Engineer: The target is an FeS cluster biogenesis domain-containing protein from Clostridium, possibly just one domain of it.

Its sequence: MNIVFDEKVKKALLELLKDTSADYIRIKPFRGCGKPAYQISISFKGKKDDEEKINEINFVFSKEDRDIIDNIEIKYDKDIYNDGFYIRKIL

The starting minibinder, 91 residues long: SEEGFVEAVLAVFARYVSPETVESIREEYERERDEELEKARRFADDPALQLDMFRYQAFYRLAVKAAAATGNPDVHDAVLDKLDELERELQ

In silico complex, binder last:
């Protein structure tokens, strides 16, 4: 599992997890026309999920989504929608 | 429709939390949704941003956030199961 993010993104992810009992970052892909869209949210781990710990961040995602989540980069800009997060596939 | 999906998820919350808490969840969702849509309008010229899909993706993310905020894994699992059901209806 390859999920890439820099220290700015890590700090923003940790801020999302602040003051909540949920200790996972959920990655949810949406398949549409063309490239997938991805959403980031706080979450618990459910029974249909896999988990991956990468650079001290605990990620969860549906077991069926494992392949579509592999090879992504998480980026952050505080001024955009989706709480500032956007994700790109790595070539 | 979005109104129908919101009511379906709120009905799940209603099985576990008080009517006052359900109303608080609805009010917070509506406020956050409106903020996200306002931010998205600044990028309306971006062809990668399809507003109909954005509304559904924001709905999904905010529903997961609300479920996690309850601090109750049973509520979270029930909401995620409902969201999976609703996503299948869109396909």

Where does it sit?

Analyst: Its helices cover the target's strands around Lys28, Phe30 and Gln39 to Ser43, plus nearby loops bearing Phe44 and Tyr81. All structures and binding outcomes here are predictions from modeled complexes, not measurements. Each variant is compared with the working design, the best so far, which changes only when a variant beats it.

Engineer: Does p.Gln57Val/p.Leu80Asp make it a weaker binder?

Analyst: Yes, far weaker by prediction. Binder Gln57 rests against target Phe30 and Gln39, and binder Leu80 grazes target Arg26. The variant cannot be placed reliably, so its contacts offer no explanation.

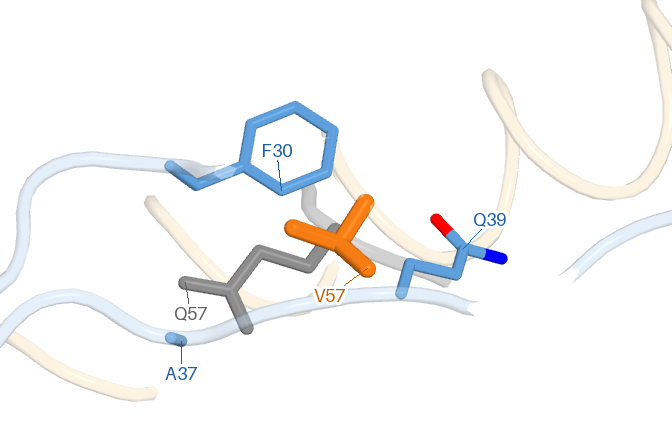
p.Gln57Val by target Phe30, Ala37 and Gln39, with the old side chain gray, the new orange and target residues blue. The close-ups each come from a single predicted structure, whose polar contacts are dashed; the text counts only contacts that most of the models share.

Engineer: Could p.Glu36Arg/p.Asp81Trp weaken the interaction?

Analyst: Yes, it likely weakens it greatly. Binder Glu36 lies against target Tyr81 and hydrogen-bonds to the target's Asn82 backbone; arginine only brushes Asn82. The tryptophan meets target Lys48, but binder Lys39 and Phe43 also leave Tyr81, suggesting a loosened grip on that loop.

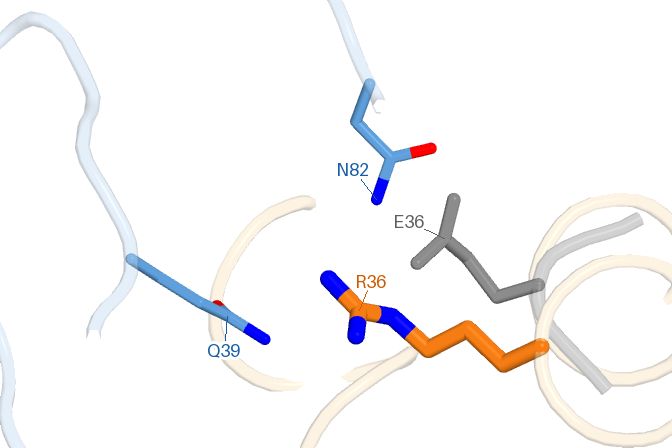
p.Glu36Arg near target Gln39 and Asn82, with the old binder overlaid on the new pose.

Engineer: What's the likely effect of p.Glu36Asn?

Analyst: Likely a loss in binding. It removes a negative charge near target Asp83, but the shorter asparagine hardly reaches target Tyr81 and Asn82, and the backbone hydrogen bond disappears.

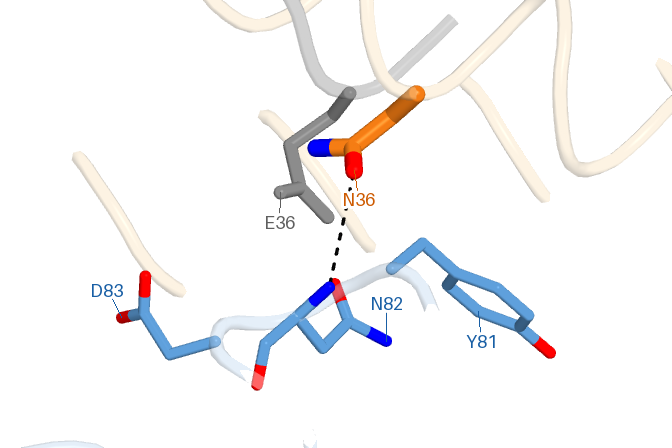
p.Glu36Asn beside target Tyr81, Asn82 and Asp83.

Engineer: Suppose we introduce p.Ala68Val. What happens to binding?

Analyst: Predicted binding increases. Alanine contacts only target Ile42, while valine also reaches Ala22 and Ser43, probably filling spare room with its extra methyl groups. This becomes the working design.

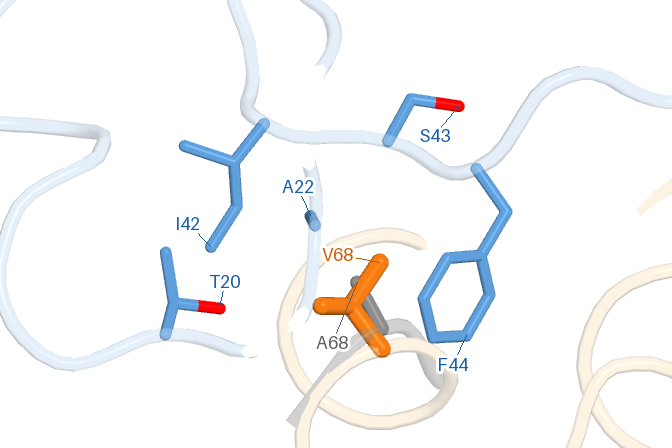
p.Ala68Val among target Ala22, Ile42, Ser43 and Phe44.

Engineer: Is p.Val68Ser neutral as far as binding goes?

Analyst: No, it's predicted to be very detrimental. Serine only skims the target residues that valine sits against. Together with the alanine result, this suggests the spot rewards nonpolar bulk.

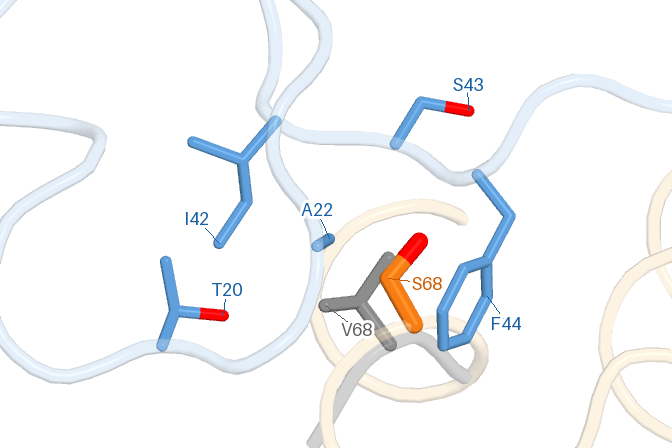
p.Val68Ser among target Ala22, Ile42, Ser43 and Phe44.

Engineer: Does p.Phe54Val make it a weaker binder?

Analyst: Yes, weaker in the model. Both side chains contact target Tyr81, so the cause is unclear, though binder Arg61 loses its hydrogen bond to target Gln39.

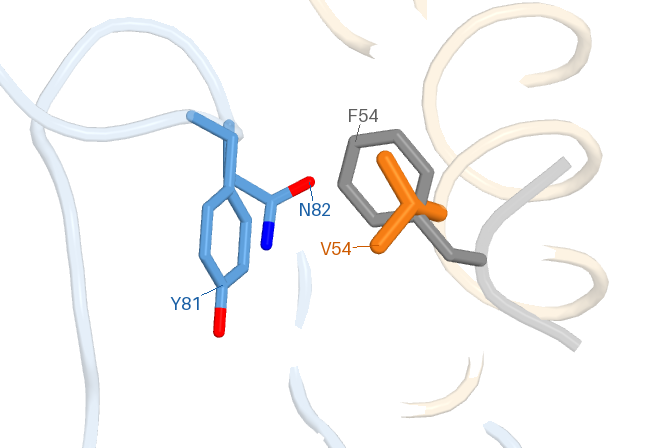
p.Phe54Val beside target Tyr81 and Asn82.

Engineer: Could p.Tyr60Leu weaken the interaction?

Analyst: Yes, a large drop is expected. Binder Tyr60 spans target Lys28 and Phe30, whereas leucine keeps only Phe30. A broad ring probably suits lying against both a lysine chain and another ring.

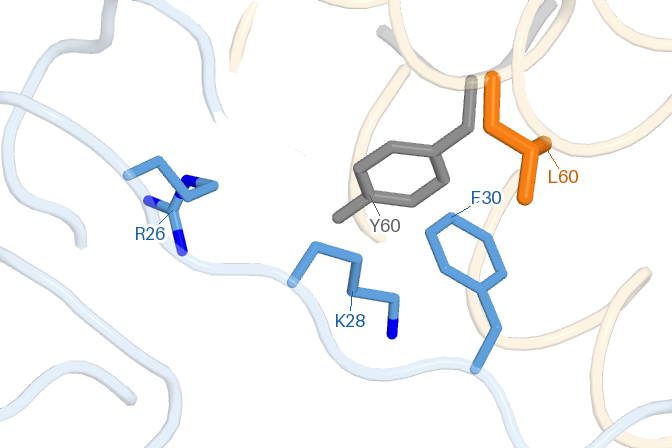
p.Tyr60Leu facing target Arg26, Lys28 and Phe30.

Engineer: What's the likely effect of p.Arg61Ser/p.Asn72Ser?

Analyst: Likely a heavy loss. Binder Arg61 hydrogen-bonds to target Gln39 and Asn82 and forms a salt bridge with Asp83; short, uncharged serine does none of this. Binder position 72 grazes target Phe44 either way, so I suspect the arginine's removal, though it isn't isolated.

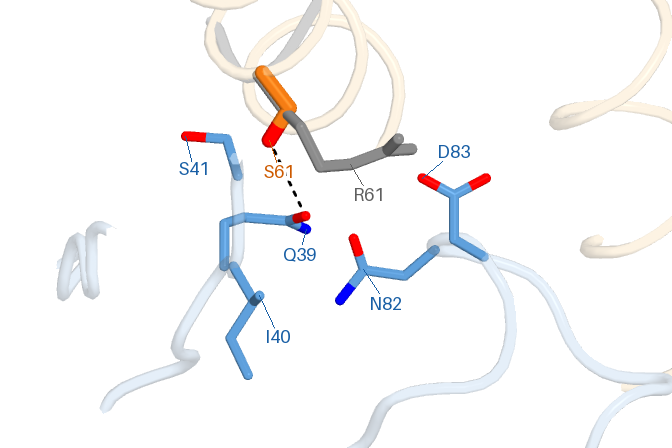
p.Arg61Ser near target Gln39, Ser41, Asn82 and Asp83.

Engineer: Suppose we introduce p.Glu36Asp/p.Glu87Arg. What happens?

Analyst: Predicted binding falls sharply. The aspartate keeps its contacts with target Tyr81 and Asn82. Binder Glu87, however, forms a salt bridge with target Lys28, and arginine puts a like charge there. That may outweigh its new bridge to target Glu64.

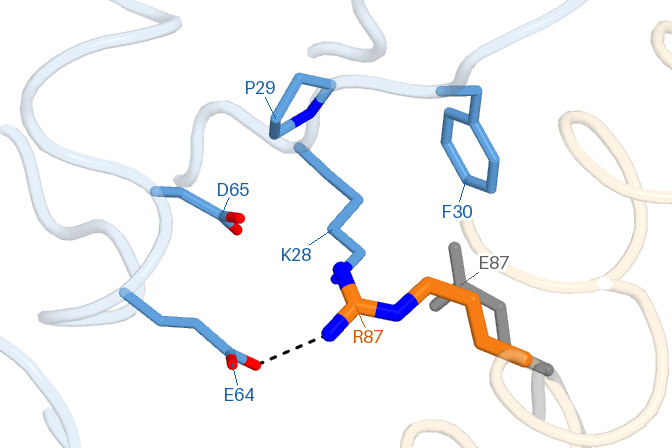
p.Glu87Arg near target Lys28, Phe30 and Glu64.

Engineer: Is p.Lys39Arg/p.Glu87Tyr a neutral change?

Analyst: No, it's strongly detrimental in the model. Binder position 39 moves from target Tyr81 to Asn82, and the new tyrosine trades the target Lys28 salt bridge for contact with Phe30. The binder shifts and its Glu36 loses its contacts; either substitution could be responsible.

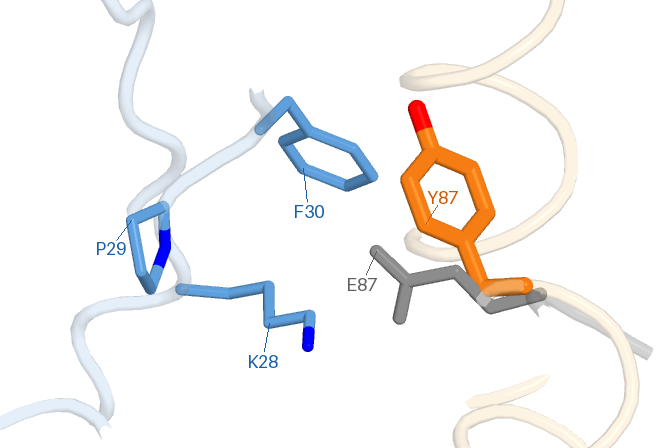
p.Glu87Tyr by target Lys28, Pro29 and Phe30.

Engineer: Does p.Arg61Pro/p.Ala67Arg make it a weaker binder?

Analyst: Yes, predicted to be much weaker. Proline gives up all of binder Arg61's contacts and may distort the helix. The new arginine reaches target Phe44, but the binder sits differently overall.

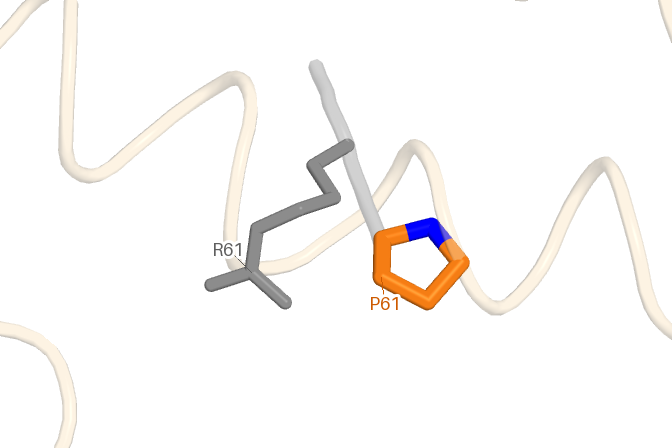
p.Arg61Pro, with the old binder overlaid on the new pose and no target residue near enough to draw.

Engineer: Could p.Phe43Leu/p.Leu49Ile weaken the interaction?

Analyst: Yes, it likely does. Leucine at binder position 43 still covers target Ile80 and Tyr81, but isoleucine at 49 drops its Tyr81 contact. Thinner packing around that ring is a plausible cause.

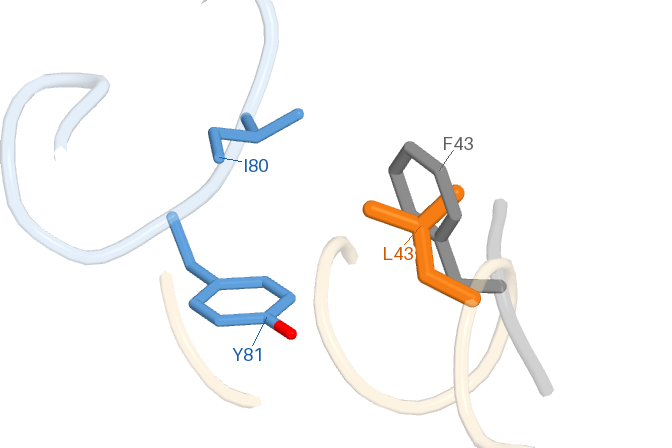
p.Phe43Leu against target Ile80 and Tyr81.

Engineer: What's the likely effect of p.Phe43Met/p.His76Tyr?

Analyst: Likely a large loss. Methionine keeps target Ile80 and Tyr81, and tyrosine keeps the histidine's hydrogen bonds to target Ser43 and the Phe44 backbone. Those contacts don't explain it, but the binder shifts, taking its Phe54 off target Tyr81 and its Gln57 off target Phe30.

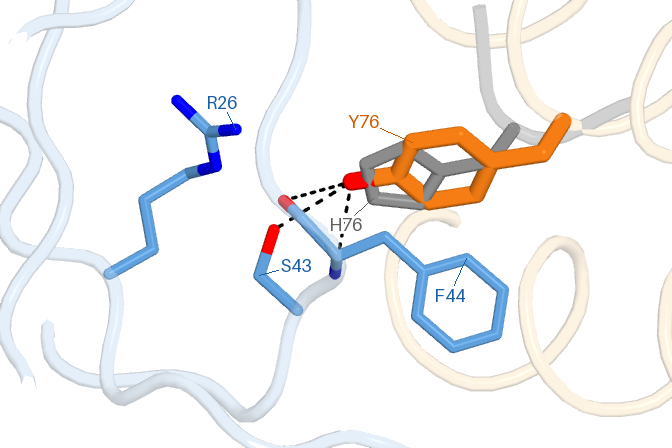
p.His76Tyr near target Arg26, Ser43 and Phe44.

Engineer: Suppose we introduce p.Val64Leu/p.Leu90Gln. What happens?

Analyst: Modeled binding increases, and both substitutions join the working design. Binder position 64 stays in light contact, with leucine now reaching toward target Arg26, while position 90 has no lasting contact before or after. Binder Val68 gains a backbone hydrogen bond to target Ser21, perhaps from better seating, but neither substitution can be credited alone.

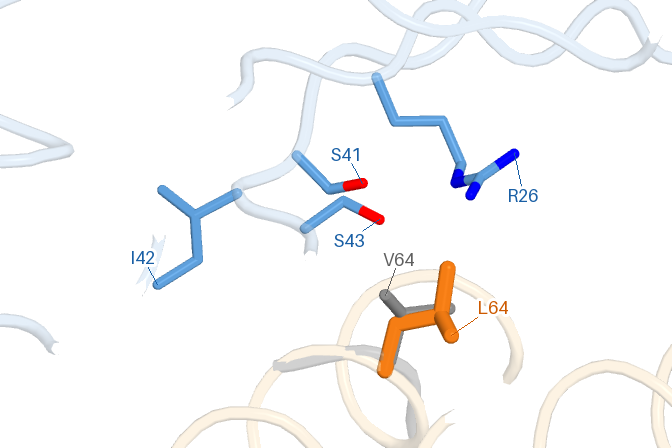
p.Val64Leu near target Arg26, Ser41, Ile42 and Ser43.

Engineer: Is p.Phe43Leu/p.Asp77Glu a neutral change?

Analyst: Yes, predicted to be about neutral, so it isn't kept. Leucine again covers target Ile80 and Tyr81. The longer glutamate hydrogen-bonds to the target's Lys47 backbone, while binder Arg61 loses its bond to target Asn82; these may offset each other.

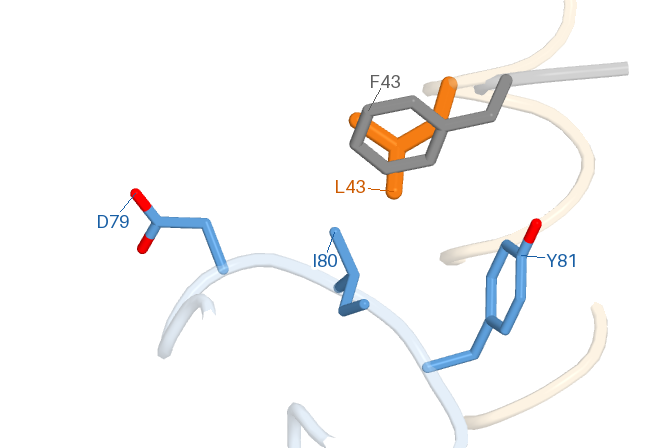
p.Phe43Leu beside target Asp79, Ile80 and Tyr81.

Engineer: Does p.Phe54Val make the current working design a weaker binder?

Analyst: No, predicted binding is essentially unchanged this time, and phenylalanine stays. Valine still contacts target Tyr81. Binder Arg61 loses hydrogen bonds to target Gln39 and Asn82, while binder Gln57 picks up bonds to both. Why it fares differently now isn't clear.

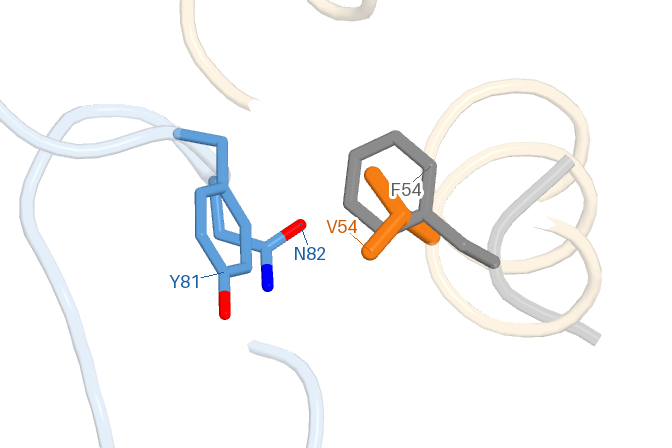
p.Phe54Val next to target Tyr81 and Asn82.

Engineer: Could p.Glu36Asn weaken the interaction in this background?

Analyst: Yes, it likely weakens it. Asparagine now keeps target Tyr81 and hydrogen-bonds to both the backbone and side chain of Asn82. Yet binder Gln57 and Arg61 lose a contact and a hydrogen bond, respectively, with target Gln39, which may cost more.

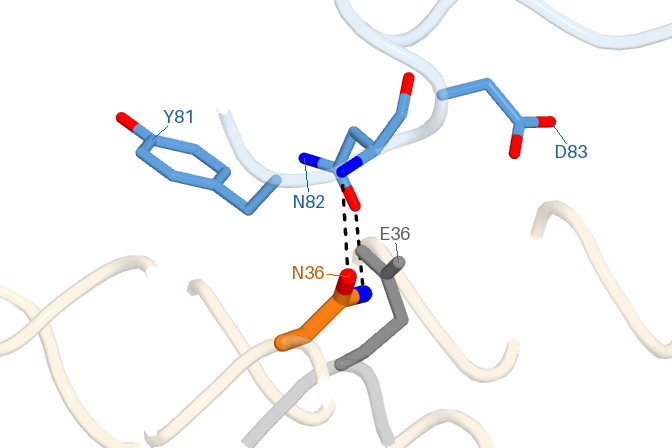
p.Glu36Asn next to target Tyr81, Asn82 and Asp83.

Engineer: What's the likely effect of p.Glu36Asn/p.Ala58Thr?

Analyst: Likely a gain, and this becomes the working design. Asparagine bonds to target Asn82 as before, and threonine brushes target Gln39 and Asn82, where alanine makes no steady contact. The Gln39 losses recur, but binder Lys39, Ala40 and Phe54 add packing on the target's Ile80 to Asn82 loop. Since asparagine alone does worse, the threonine appears to matter, by itself or through the pairing.

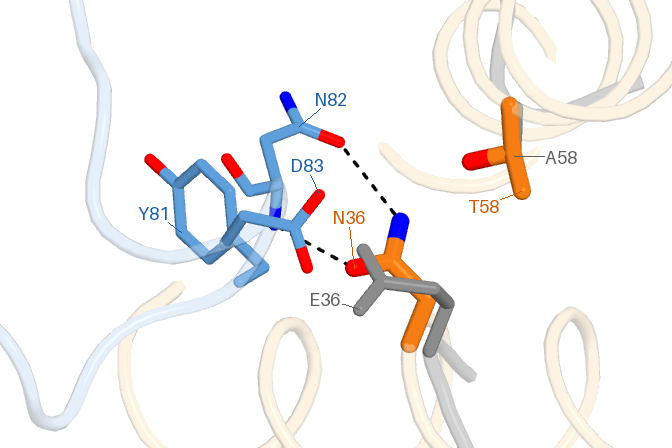
p.Glu36Asn/p.Ala58Thr by target Tyr81, Asn82 and Asp83.

Engineer: Suppose we introduce p.Ala40Met/p.Leu64Ala. What happens?

Analyst: Predicted binding drops steeply. Methionine contacts target Tyr81 as alanine does, and the shortened position 64 no longer reaches target Arg26. Binder Asn36 and Phe54 also lose contacts with target Asn82. Crowding at 40 or a gap at 64 could be responsible.

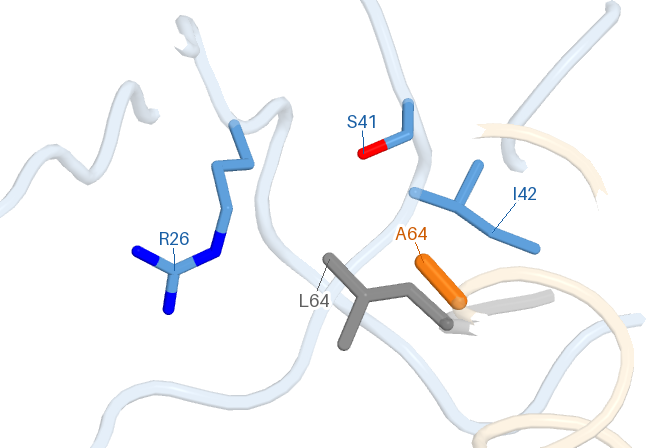
p.Leu64Ala near target Arg26, Ser41 and Ile42.

Engineer: Which design comes out best overall?

Analyst: The one carrying p.Glu36Asn/p.Ala58Thr/p.Val64Leu/p.Ala68Val/p.Leu90Gln. It is predicted to bind far better than the start, with a confidently modeled interface.

Its sequence: SEEGFVEAVLAVFARYVSPETVESIREEYERERDENLEKARRFADDPALQLDMFRYQTFYRLALKAAVATGNPDVHDAVLDKLDELEREQQ

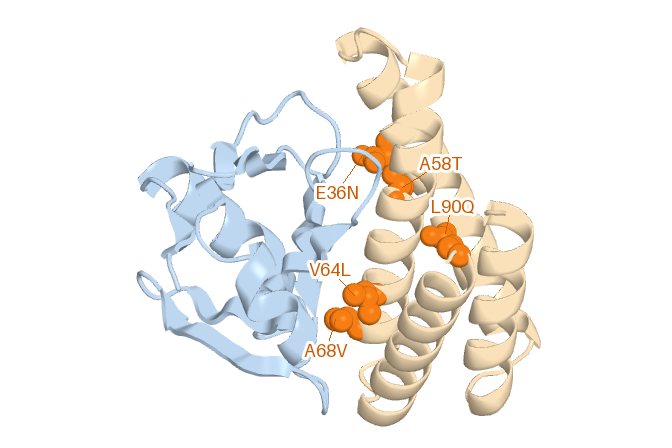
The final complex, with the target pale blue, the binder pale orange and side chains differing from the start as orange spheres.

Engineer: So what does this target want from a binder?

Analyst: The clearest predicted preferences are valine at binder position 68, against target Ala22 and Ile42, and an aromatic ring at 60, across target Lys28 and Phe30. Less directly, the predictions favor arginine at 61, for target Asn82 and Asp83, and glutamate at 87, opposite target Lys28.

They also favor enclosing target Tyr81 with binder Lys39, Ala40, Phe43 and Phe54, though smaller nonpolar residues at 43 and 54 are sometimes tolerated. Asparagine at binder position 36 helps only alongside Thr58. The best model keeps binder Gln57 on target Phe30, binder His76 bonded to target Ser43 and Phe44, and leucine at 64.

They argue against serine at 68, leucine at 60 and combinations that strip out either salt bridge or shift the binder, even when new contacts appear.